Mutating a nanobody against a DUF7674 domain-containing protein

The target is a DUF7674 domain-containing protein from Cytophagales: MKNEISRNELLNILANRIPEARREFMRMPDQLSVAAILNKLFDITASLISQHKFRVVKRCLLVAEDLLKEGDHDIRTSLKTVYMYRLATLLYKRDAQSEFVHFLLPIGLRTEFHRNTYPDE

The starting nanobody, numbered sequentially like the target, is: QVQLVESGGALVQPGGSLRLSCAASGFTVRDDILRWYRQAPGKEREWVAGMLPNSDVTSYEDSVKGRFTISRDDARNTVYLQMNSLKPEDTAVYYCNVERDPDYWGQGTQVTVSS

Co-folded model of the target and the binder:
Amino acid sequence: MKNEISRNELLNILANRIPEARREFMRMPDQLSVAAILNKLFDITASLISQHKFRVVKRCLLVAEDLLKEGDHDIRTSLKTVYMYRLATLLYKRDAQSEFVHFLLPIGLRTEFHRNTYPDE
Amino acid sequence: QVQLVESGGALVQPGGSLRLSCAASGFTVRDDILRWYRQAPGKEREWVAGMLPNSDVTSYEDSVKGRFTISRDDARNTVYLQMNSLKPEDTAVYYCNVERDPDYWGQGTQVTVSS
Repeated sequence: MKNEISRNELLNILANRIPEARREFMRMPDQLSVAAILNKLFDITASLISQHKFRVVKRCLLVAEDLLKEGDHDIRTSLKTVYMYRLATLLYKRDAQSEFVHFLLPIGLRTEFHRNTYPDE
Repeated sequence: QVQLVESGGALVQPGGSLRLSCAASGFTVRDDILRWYRQAPGKEREWVAGMLPNSDVTSYEDSVKGRFTISRDDARNTVYLQMNSLKPEDTAVYYCNVERDPDYWGQGTQVTVSS
């Protein structure tokens, strides 16, 4: 049996799983919505992609994968509608920076990427 | 002691070829993300090519795609950049890079493409 990850745990999980972004997450107000927190996760992911820091991008993708599987309903919904929607839009470009991200996607996020491309392709 | 040492930079004519080497010491490159960067005079350093660990997955900046090939020889602990069909725009100092926190960098090797 598993306990679902709640909004109250989210910032600590992100800071611990992505040490390079700990300061960014620890600066966020405690009362922010899940959507706001996941928008920040995307902004960090996109910035890391542009900097070619793919070890850290992989950590972002892996924690997003775990949130998709283990998050409560609000987290799972926001992961799909905020984080994955924006990630799919970024990866649609198919530029050199995004090529590694396509390869690095965990299975759950890969499935969500494909859903977001229909009918957006 | 971690060190990356590039070699093979030279003056070549347009259309020519060069192979750059980057010898690593103090660590093994087998499990690392390997990259080449370049910096032309008066410009910012730009990413050229990258290679994921334990795979043949590579990626290239658009301007070099089809002309440059990144590779590695794990037994020699060495990263390579094969550069074909060289253009004057490829003139730069080329840097080997290994993604760590912080990254490992070499000192650079000069490539000049000129008539």

All structures and effects on binding described here are computed predictions, not laboratory measurements.

The first trial makes G50S in CDR2, and predicted affinity decreases. The nanobody's Gly50 lies at the edge of contact with the target's Phe100, and with serine there the model finds no reliable binding arrangement. A hydroxyl-bearing side chain may be too bulky or too polar beside that ring.

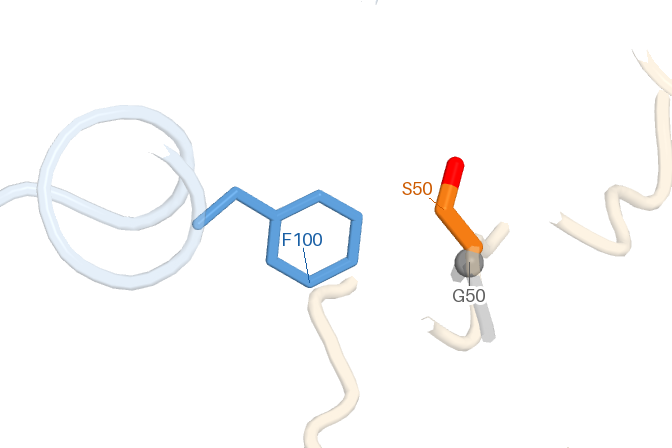
G50S near the target's Phe100, with the old side chain in gray, the new one in orange and target residues in blue. Only one of the repeated predictions is pictured each time, with dashes for its possible hydrogen bonds; the discussion ignores those that don't recur across predictions.

With V57F+R100L, predicted affinity decreases sharply. In the starting design, Val57 of CDR2 rests against the target's Phe100 and Phe103, while Arg100 of CDR3 sits near the like-charged target Arg55. Removing that repulsion might seem helpful, yet the variant cannot be placed with confidence. This trial alone cannot divide the loss between the mutations.

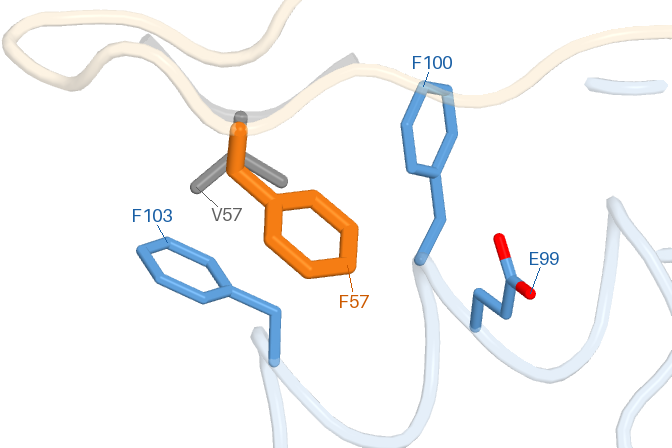
V57F with the target's Glu99, Phe100 and Phe103.

R35N, in CDR1, increases predicted affinity and becomes the baseline. Arg35 donated a hydrogen bond to the backbone of the target's His52, whereas asparagine has no lasting contact. The nanobody's Leu52 gains contact with target Leu104, while its Glu99 loses packing against target Arg55. Removing a long, charged side chain may let the hydrophobic surfaces settle together more comfortably.

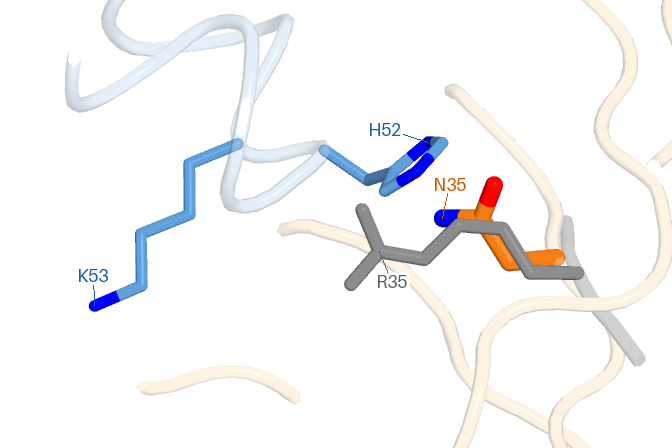
R35N with the target's His52 and Lys53.

N35R+V57F leaves predicted affinity essentially unchanged, so the baseline stays. Arg35 recovers its bond to the target's His52 backbone, and Phe57 spreads across target Glu99, Phe100 and Phe103. The framework's Tyr37 also bonds to target His52, while the nanobody's Trp47 and Leu52 reach target Phe100 and Phe103, respectively. Phenylalanine apparently offsets the return of arginine. This variant differs from the second trial's only in keeping Arg100, which implicates R100L in that earlier loss.

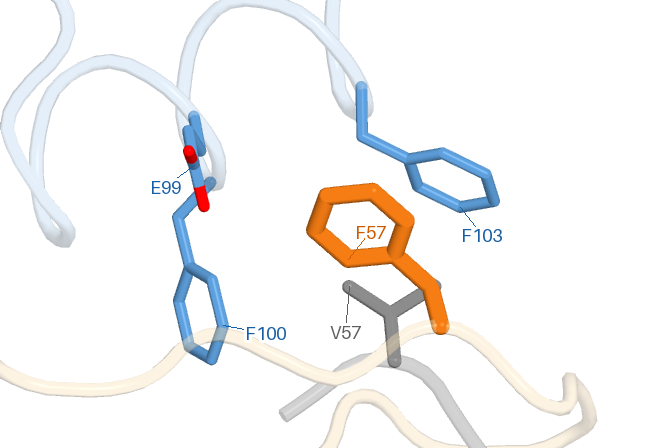
V57F, here made with N35R, beside the target's Glu99, Phe100 and Phe103.

A large decrease in predicted affinity follows L52F in CDR2. Leucine contacts the target's Phe100 and Leu104; phenylalanine retains both and adds Phe54 and Phe103, while the nanobody's Ser55 also meets Phe103. The added contacts do not explain the loss, although a broad, rigid ring may fit this hydrophobic patch less well than a branched aliphatic chain.

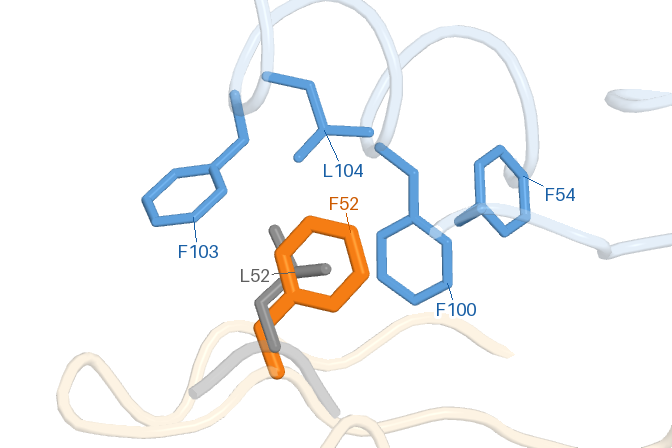
L52F among the target's Phe54, Phe100, Phe103 and Leu104.

N54Y+S55T, also in CDR2, decreases predicted affinity. Neither original residue holds a persistent contact, nor does the new threonine, and the tyrosine only grazes target Phe103. The nanobody nevertheless shifts. Its Ile33 trades target Phe54 and Arg55 for Phe103, its Trp47 leaves target Ala96, and its Leu52 picks up target Glu99 and Phe103. Extra bulk at the rim may displace better contacts elsewhere.

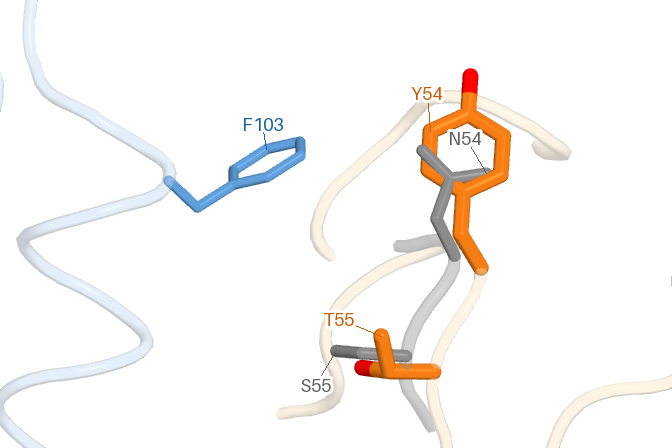
N54Y+S55T near the target's Phe103, with the old nanobody laid onto the new pose.

For V57L+E99W, predicted affinity decreases greatly, and no dependable complex emerges. In the baseline, the nanobody's Glu99 in CDR3 lies against target Lys53 and hydrogen-bonds to the backbone of target Phe54 and Arg55. Tryptophan cannot reproduce a carboxylate's acceptance of such bonds. That is a plausible cause, but the simultaneous enlargement of Val57 beside target Phe100 and Phe103 may contribute.

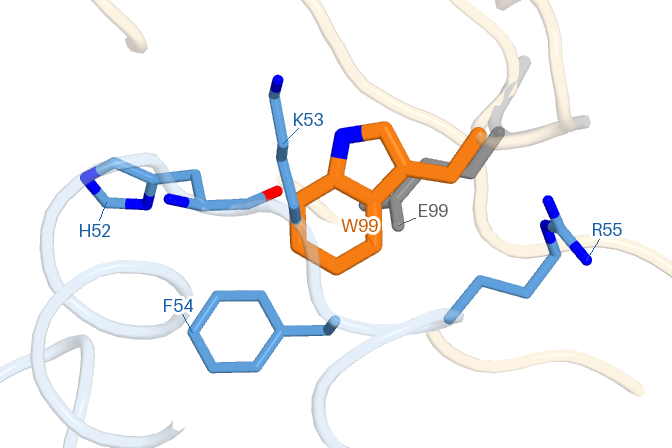
E99W with the target's His52, Lys53, Phe54 and Arg55, the variant laid onto the earlier design's pose.

The pair S59G+D101P brings a steep decrease in predicted affinity and leaves the binding geometry uncertain. Ser59 in CDR2 bonds to the backbone of target Ala96 and touches target Phe100, and glycine removes its hydroxyl. Proline ends the like-charge pairing of CDR3's Asp101 with target Glu20, but also constrains the loop. Either change could be responsible.

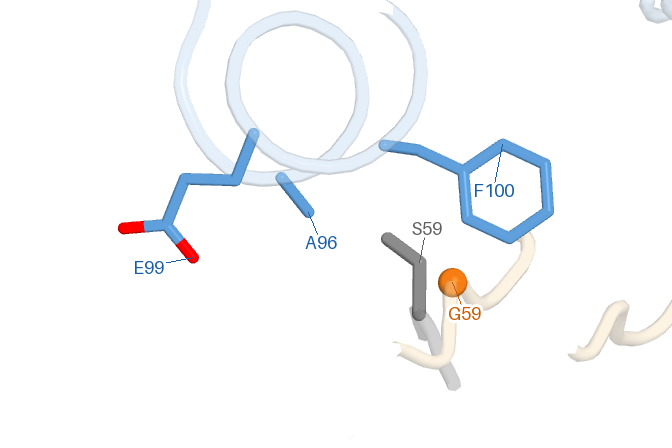
S59G with the target's Ala96, Glu99 and Phe100.

G50L decreases predicted affinity by a wide margin. Leucine would ordinarily suit an aromatic neighbor such as the target's Phe100, yet the glancing contact made by glycine gives way to an unresolved complex. Since polar serine also fares poorly, lack of room is a likelier explanation than polarity.

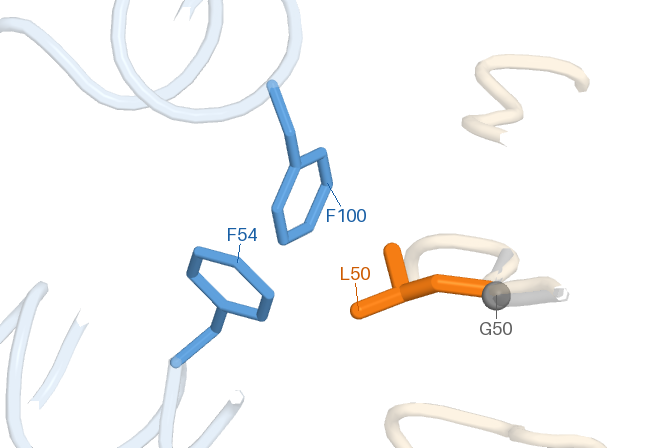
G50L with the target's Phe54 and Phe100.

Under V57K+S59L, predicted affinity decreases heavily, again without a trustworthy placement. Lysine puts a charge where valine met the target's Phe100 and Phe103, and leucine gives up serine's hydrogen bond to the target's Ala96 backbone. Both exchanges look chemically mismatched, though their effects cannot be separated.

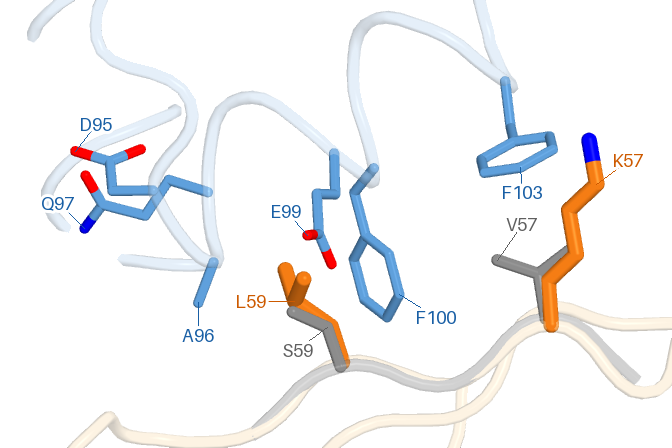
V57K+S59L with the target's Ala96, Glu99, Phe100, Phe103 and neighbors, the variant laid onto the earlier design's pose.

Predicted affinity increases with V57P, which is carried forward. Valine touched both Phe100 and Phe103 of the target, while proline keeps only Phe103, and the nanobody's Glu99 regains its packing against target Arg55. Proline's ring sits well against aromatic faces and restricts the backbone, so it may hold CDR2 in a shape that suits the whole interface.

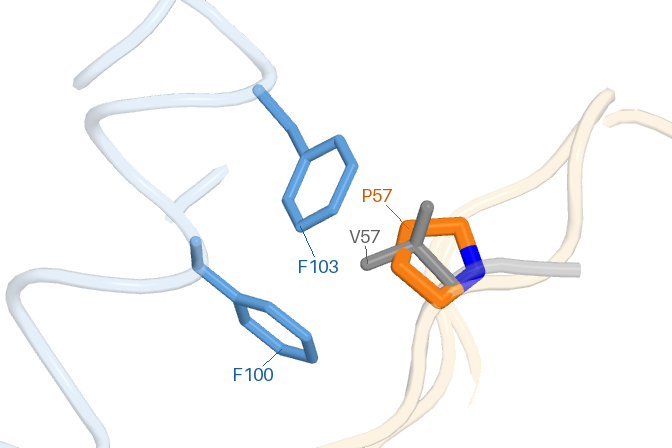
V57P with the target's Phe100 and Phe103.

P57Y decreases predicted affinity. Where proline met only target Phe103, tyrosine covers target Glu99, Phe100 and Phe103 and hydrogen-bonds to that glutamate. The nanobody's Leu52 also reaches Phe103, but its own Glu99 loses packing against target Arg55. The local gains may come at the cost of loop rigidity or the fit of CDR3.

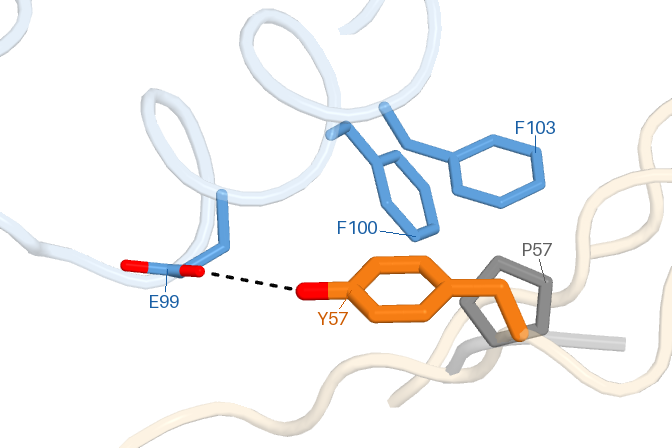
P57Y with the target's Glu99, Phe100 and Phe103.

Combining L52A+D101N produces a large decrease in predicted affinity, with no well-defined complex. Alanine is probably too short to replace leucine against the target's Phe100 and Leu104. Asparagine removes the negative charge near target Glu20, but any benefit is hidden, and neither mutation is tested alone.

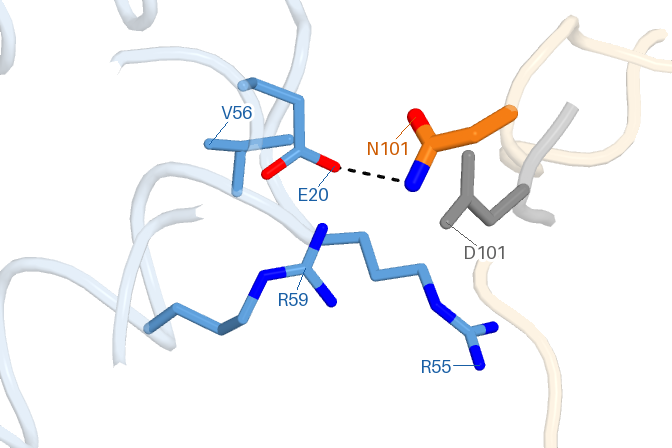
D101N with the target's Glu20, Arg55, Val56 and Arg59.

N54G makes no appreciable difference to predicted affinity and is not adopted at this point. Neither asparagine nor glycine engages the target consistently from this CDR2 position, which suggests that the side chain is dispensable.

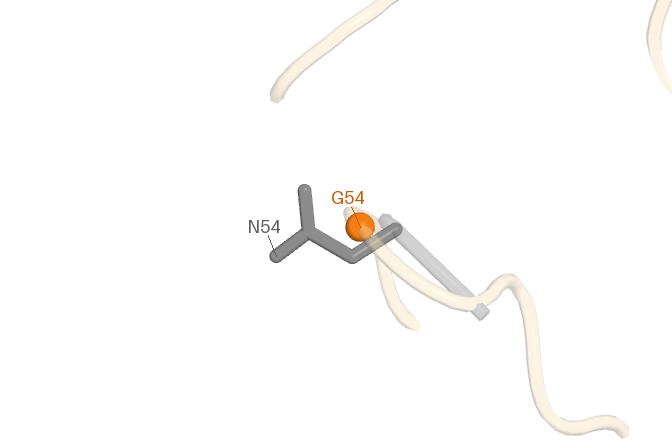
N54G, with no target residue close enough to be drawn.

The trial of P57F+R100L gives a strong decrease in predicted affinity. Phenylalanine extends proline's contact with target Phe103 to target Glu99 and Phe100, and the nanobody's Trp47 and Leu52 gain aromatic contacts. Leu100, like the arginine before it, only brushes target Arg55. As with tyrosine at position 57, the nanobody's Glu99 loses packing against Arg55. Both losing proline and replacing Arg100 look costly from earlier trials, although the contacts do not reveal why Arg100 matters.

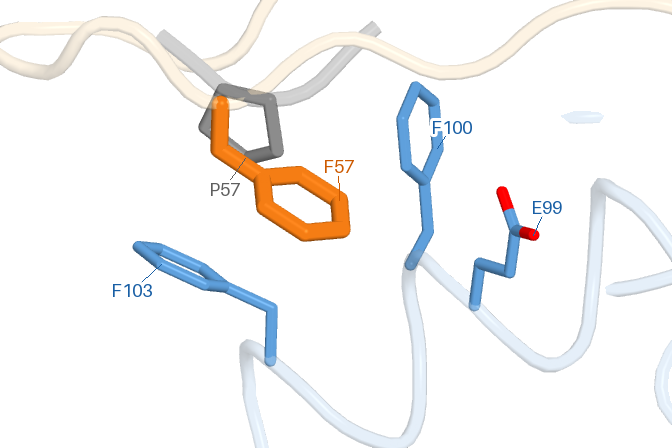
P57F with the target's Glu99, Phe100 and Phe103.

N35H+N54G increases predicted affinity, and both mutations enter the baseline. Unlike Asn35, histidine hydrogen-bonds to the backbone of target His52 and rests against target Phe54, which the nanobody's Glu99 now packs against too. Position 54 of the nanobody still makes no regular contact. Because N54G alone was neutral, histidine probably supplies the gain, offering the hydrogen bond that arginine made from a compact, largely uncharged ring.

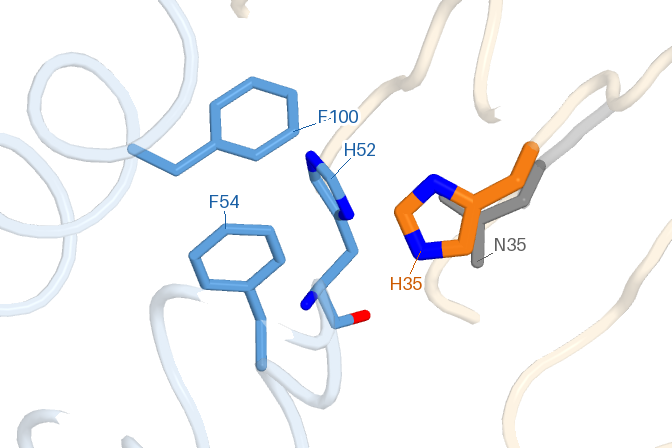
N35H with the target's His52, Phe54 and Phe100.

With T58I in CDR2, predicted affinity decreases. Threonine lightly touches the target's Glu99 and Phe100, and isoleucine keeps only the faint contact with Phe100. The nanobody's Pro57 gains contact with that ring, but its Ser59 loses a hydrogen bond to target Glu99. The more hydrophobic residue may disturb its neighbor's polar contact while burying little surface itself.

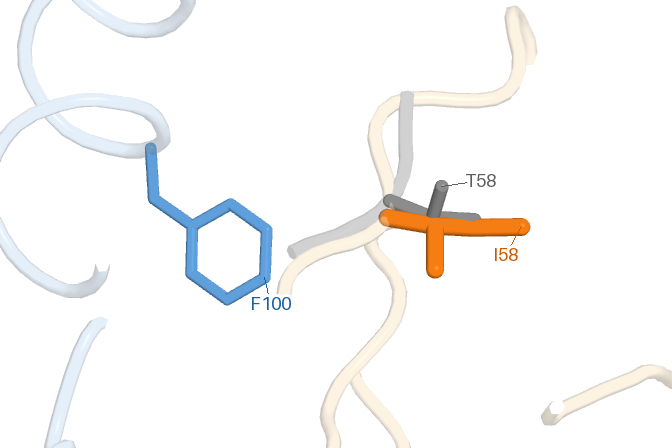
T58I beside the target's Phe100.

G50W causes a severe decrease in predicted affinity. Tryptophan offers an aromatic partner for target Phe100, which glycine merely skirts, but the model can no longer seat the nanobody convincingly. As with serine and leucine, the simplest inference is that there is no space for a side chain.

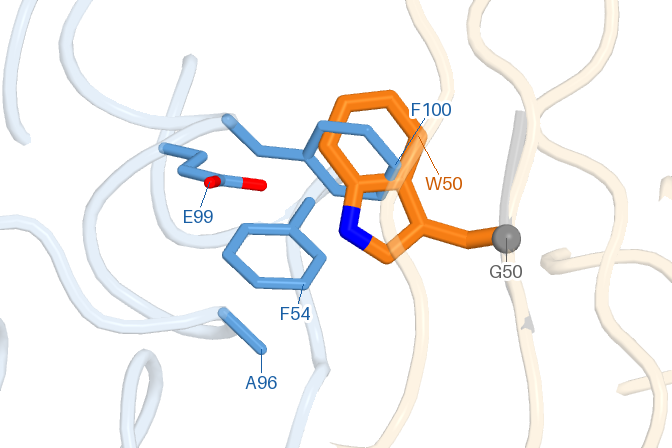
G50W with the target's Phe54, Ala96, Glu99 and Phe100, the variant laid onto the earlier design's pose.

The best design carries R35H+N54G+V57P relative to the start, with a confidently modelled interface and far higher predicted affinity: QVQLVESGGALVQPGGSLRLSCAASGFTVRDDILHWYRQAPGKEREWVAGMLPGSDPTSYEDSVKGRFTISRDDARNTVYLQMNSLKPEDTAVYYCNVERDPDYWGQGTQVTVSS

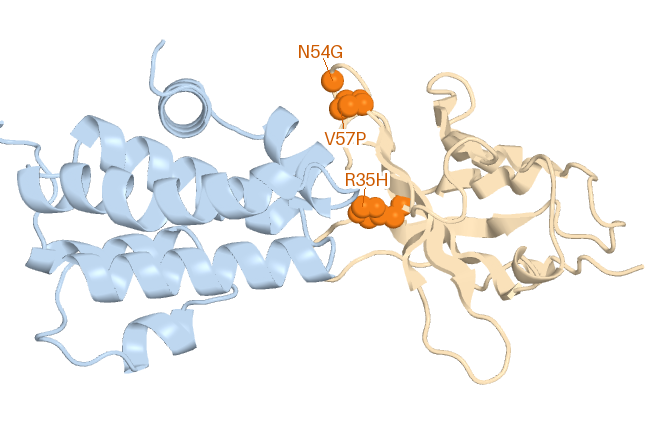
The whole final complex, with the target in pale blue, the nanobody in pale orange and the side chains that differ from the start as orange spheres.

The predictions favor compact, nonpolar partners for the target's helical patch of Phe54, Phe100, Phe103 and Leu104. The nanobody supplies Ile33 against Phe54 and neighboring Arg55, Leu52 against Phe100 and Leu104, and Pro57 against Phe103, with glycine at position 50 apparently leaving room for close approach. Its framework Trp47 lies against the target's loop residues His52 and Ala96.

Around this patch, the predictions favor hydrogen bonds to the target's backbone. The nanobody's His35 bonds to His52 while touching Phe54, its Glu99 bonds to Phe54 and Arg55, and the small hydroxyl side chain of its Ser59 bonds to Ala96. The target's own Glu99 takes a hydrogen bond from Ser59 and a salt bridge from framework Lys65. The case for keeping the nanobody's Ser59 and Glu99 rests on these contacts and on paired mutations, so it is less direct than the case for Gly50 or Pro57.

The predictions disfavor any of the tested side chains at nanobody position 50, phenylalanine at 52, an aromatic replacement for Pro57, isoleucine at 58 and leucine at 100. Attempts to remove the like charges at nanobody positions 100 and 101 bring no predicted benefit in the combinations tried. On this surface, a close fit that preserves the backbone hydrogen bonds appears to matter more than added contacts from larger side chains.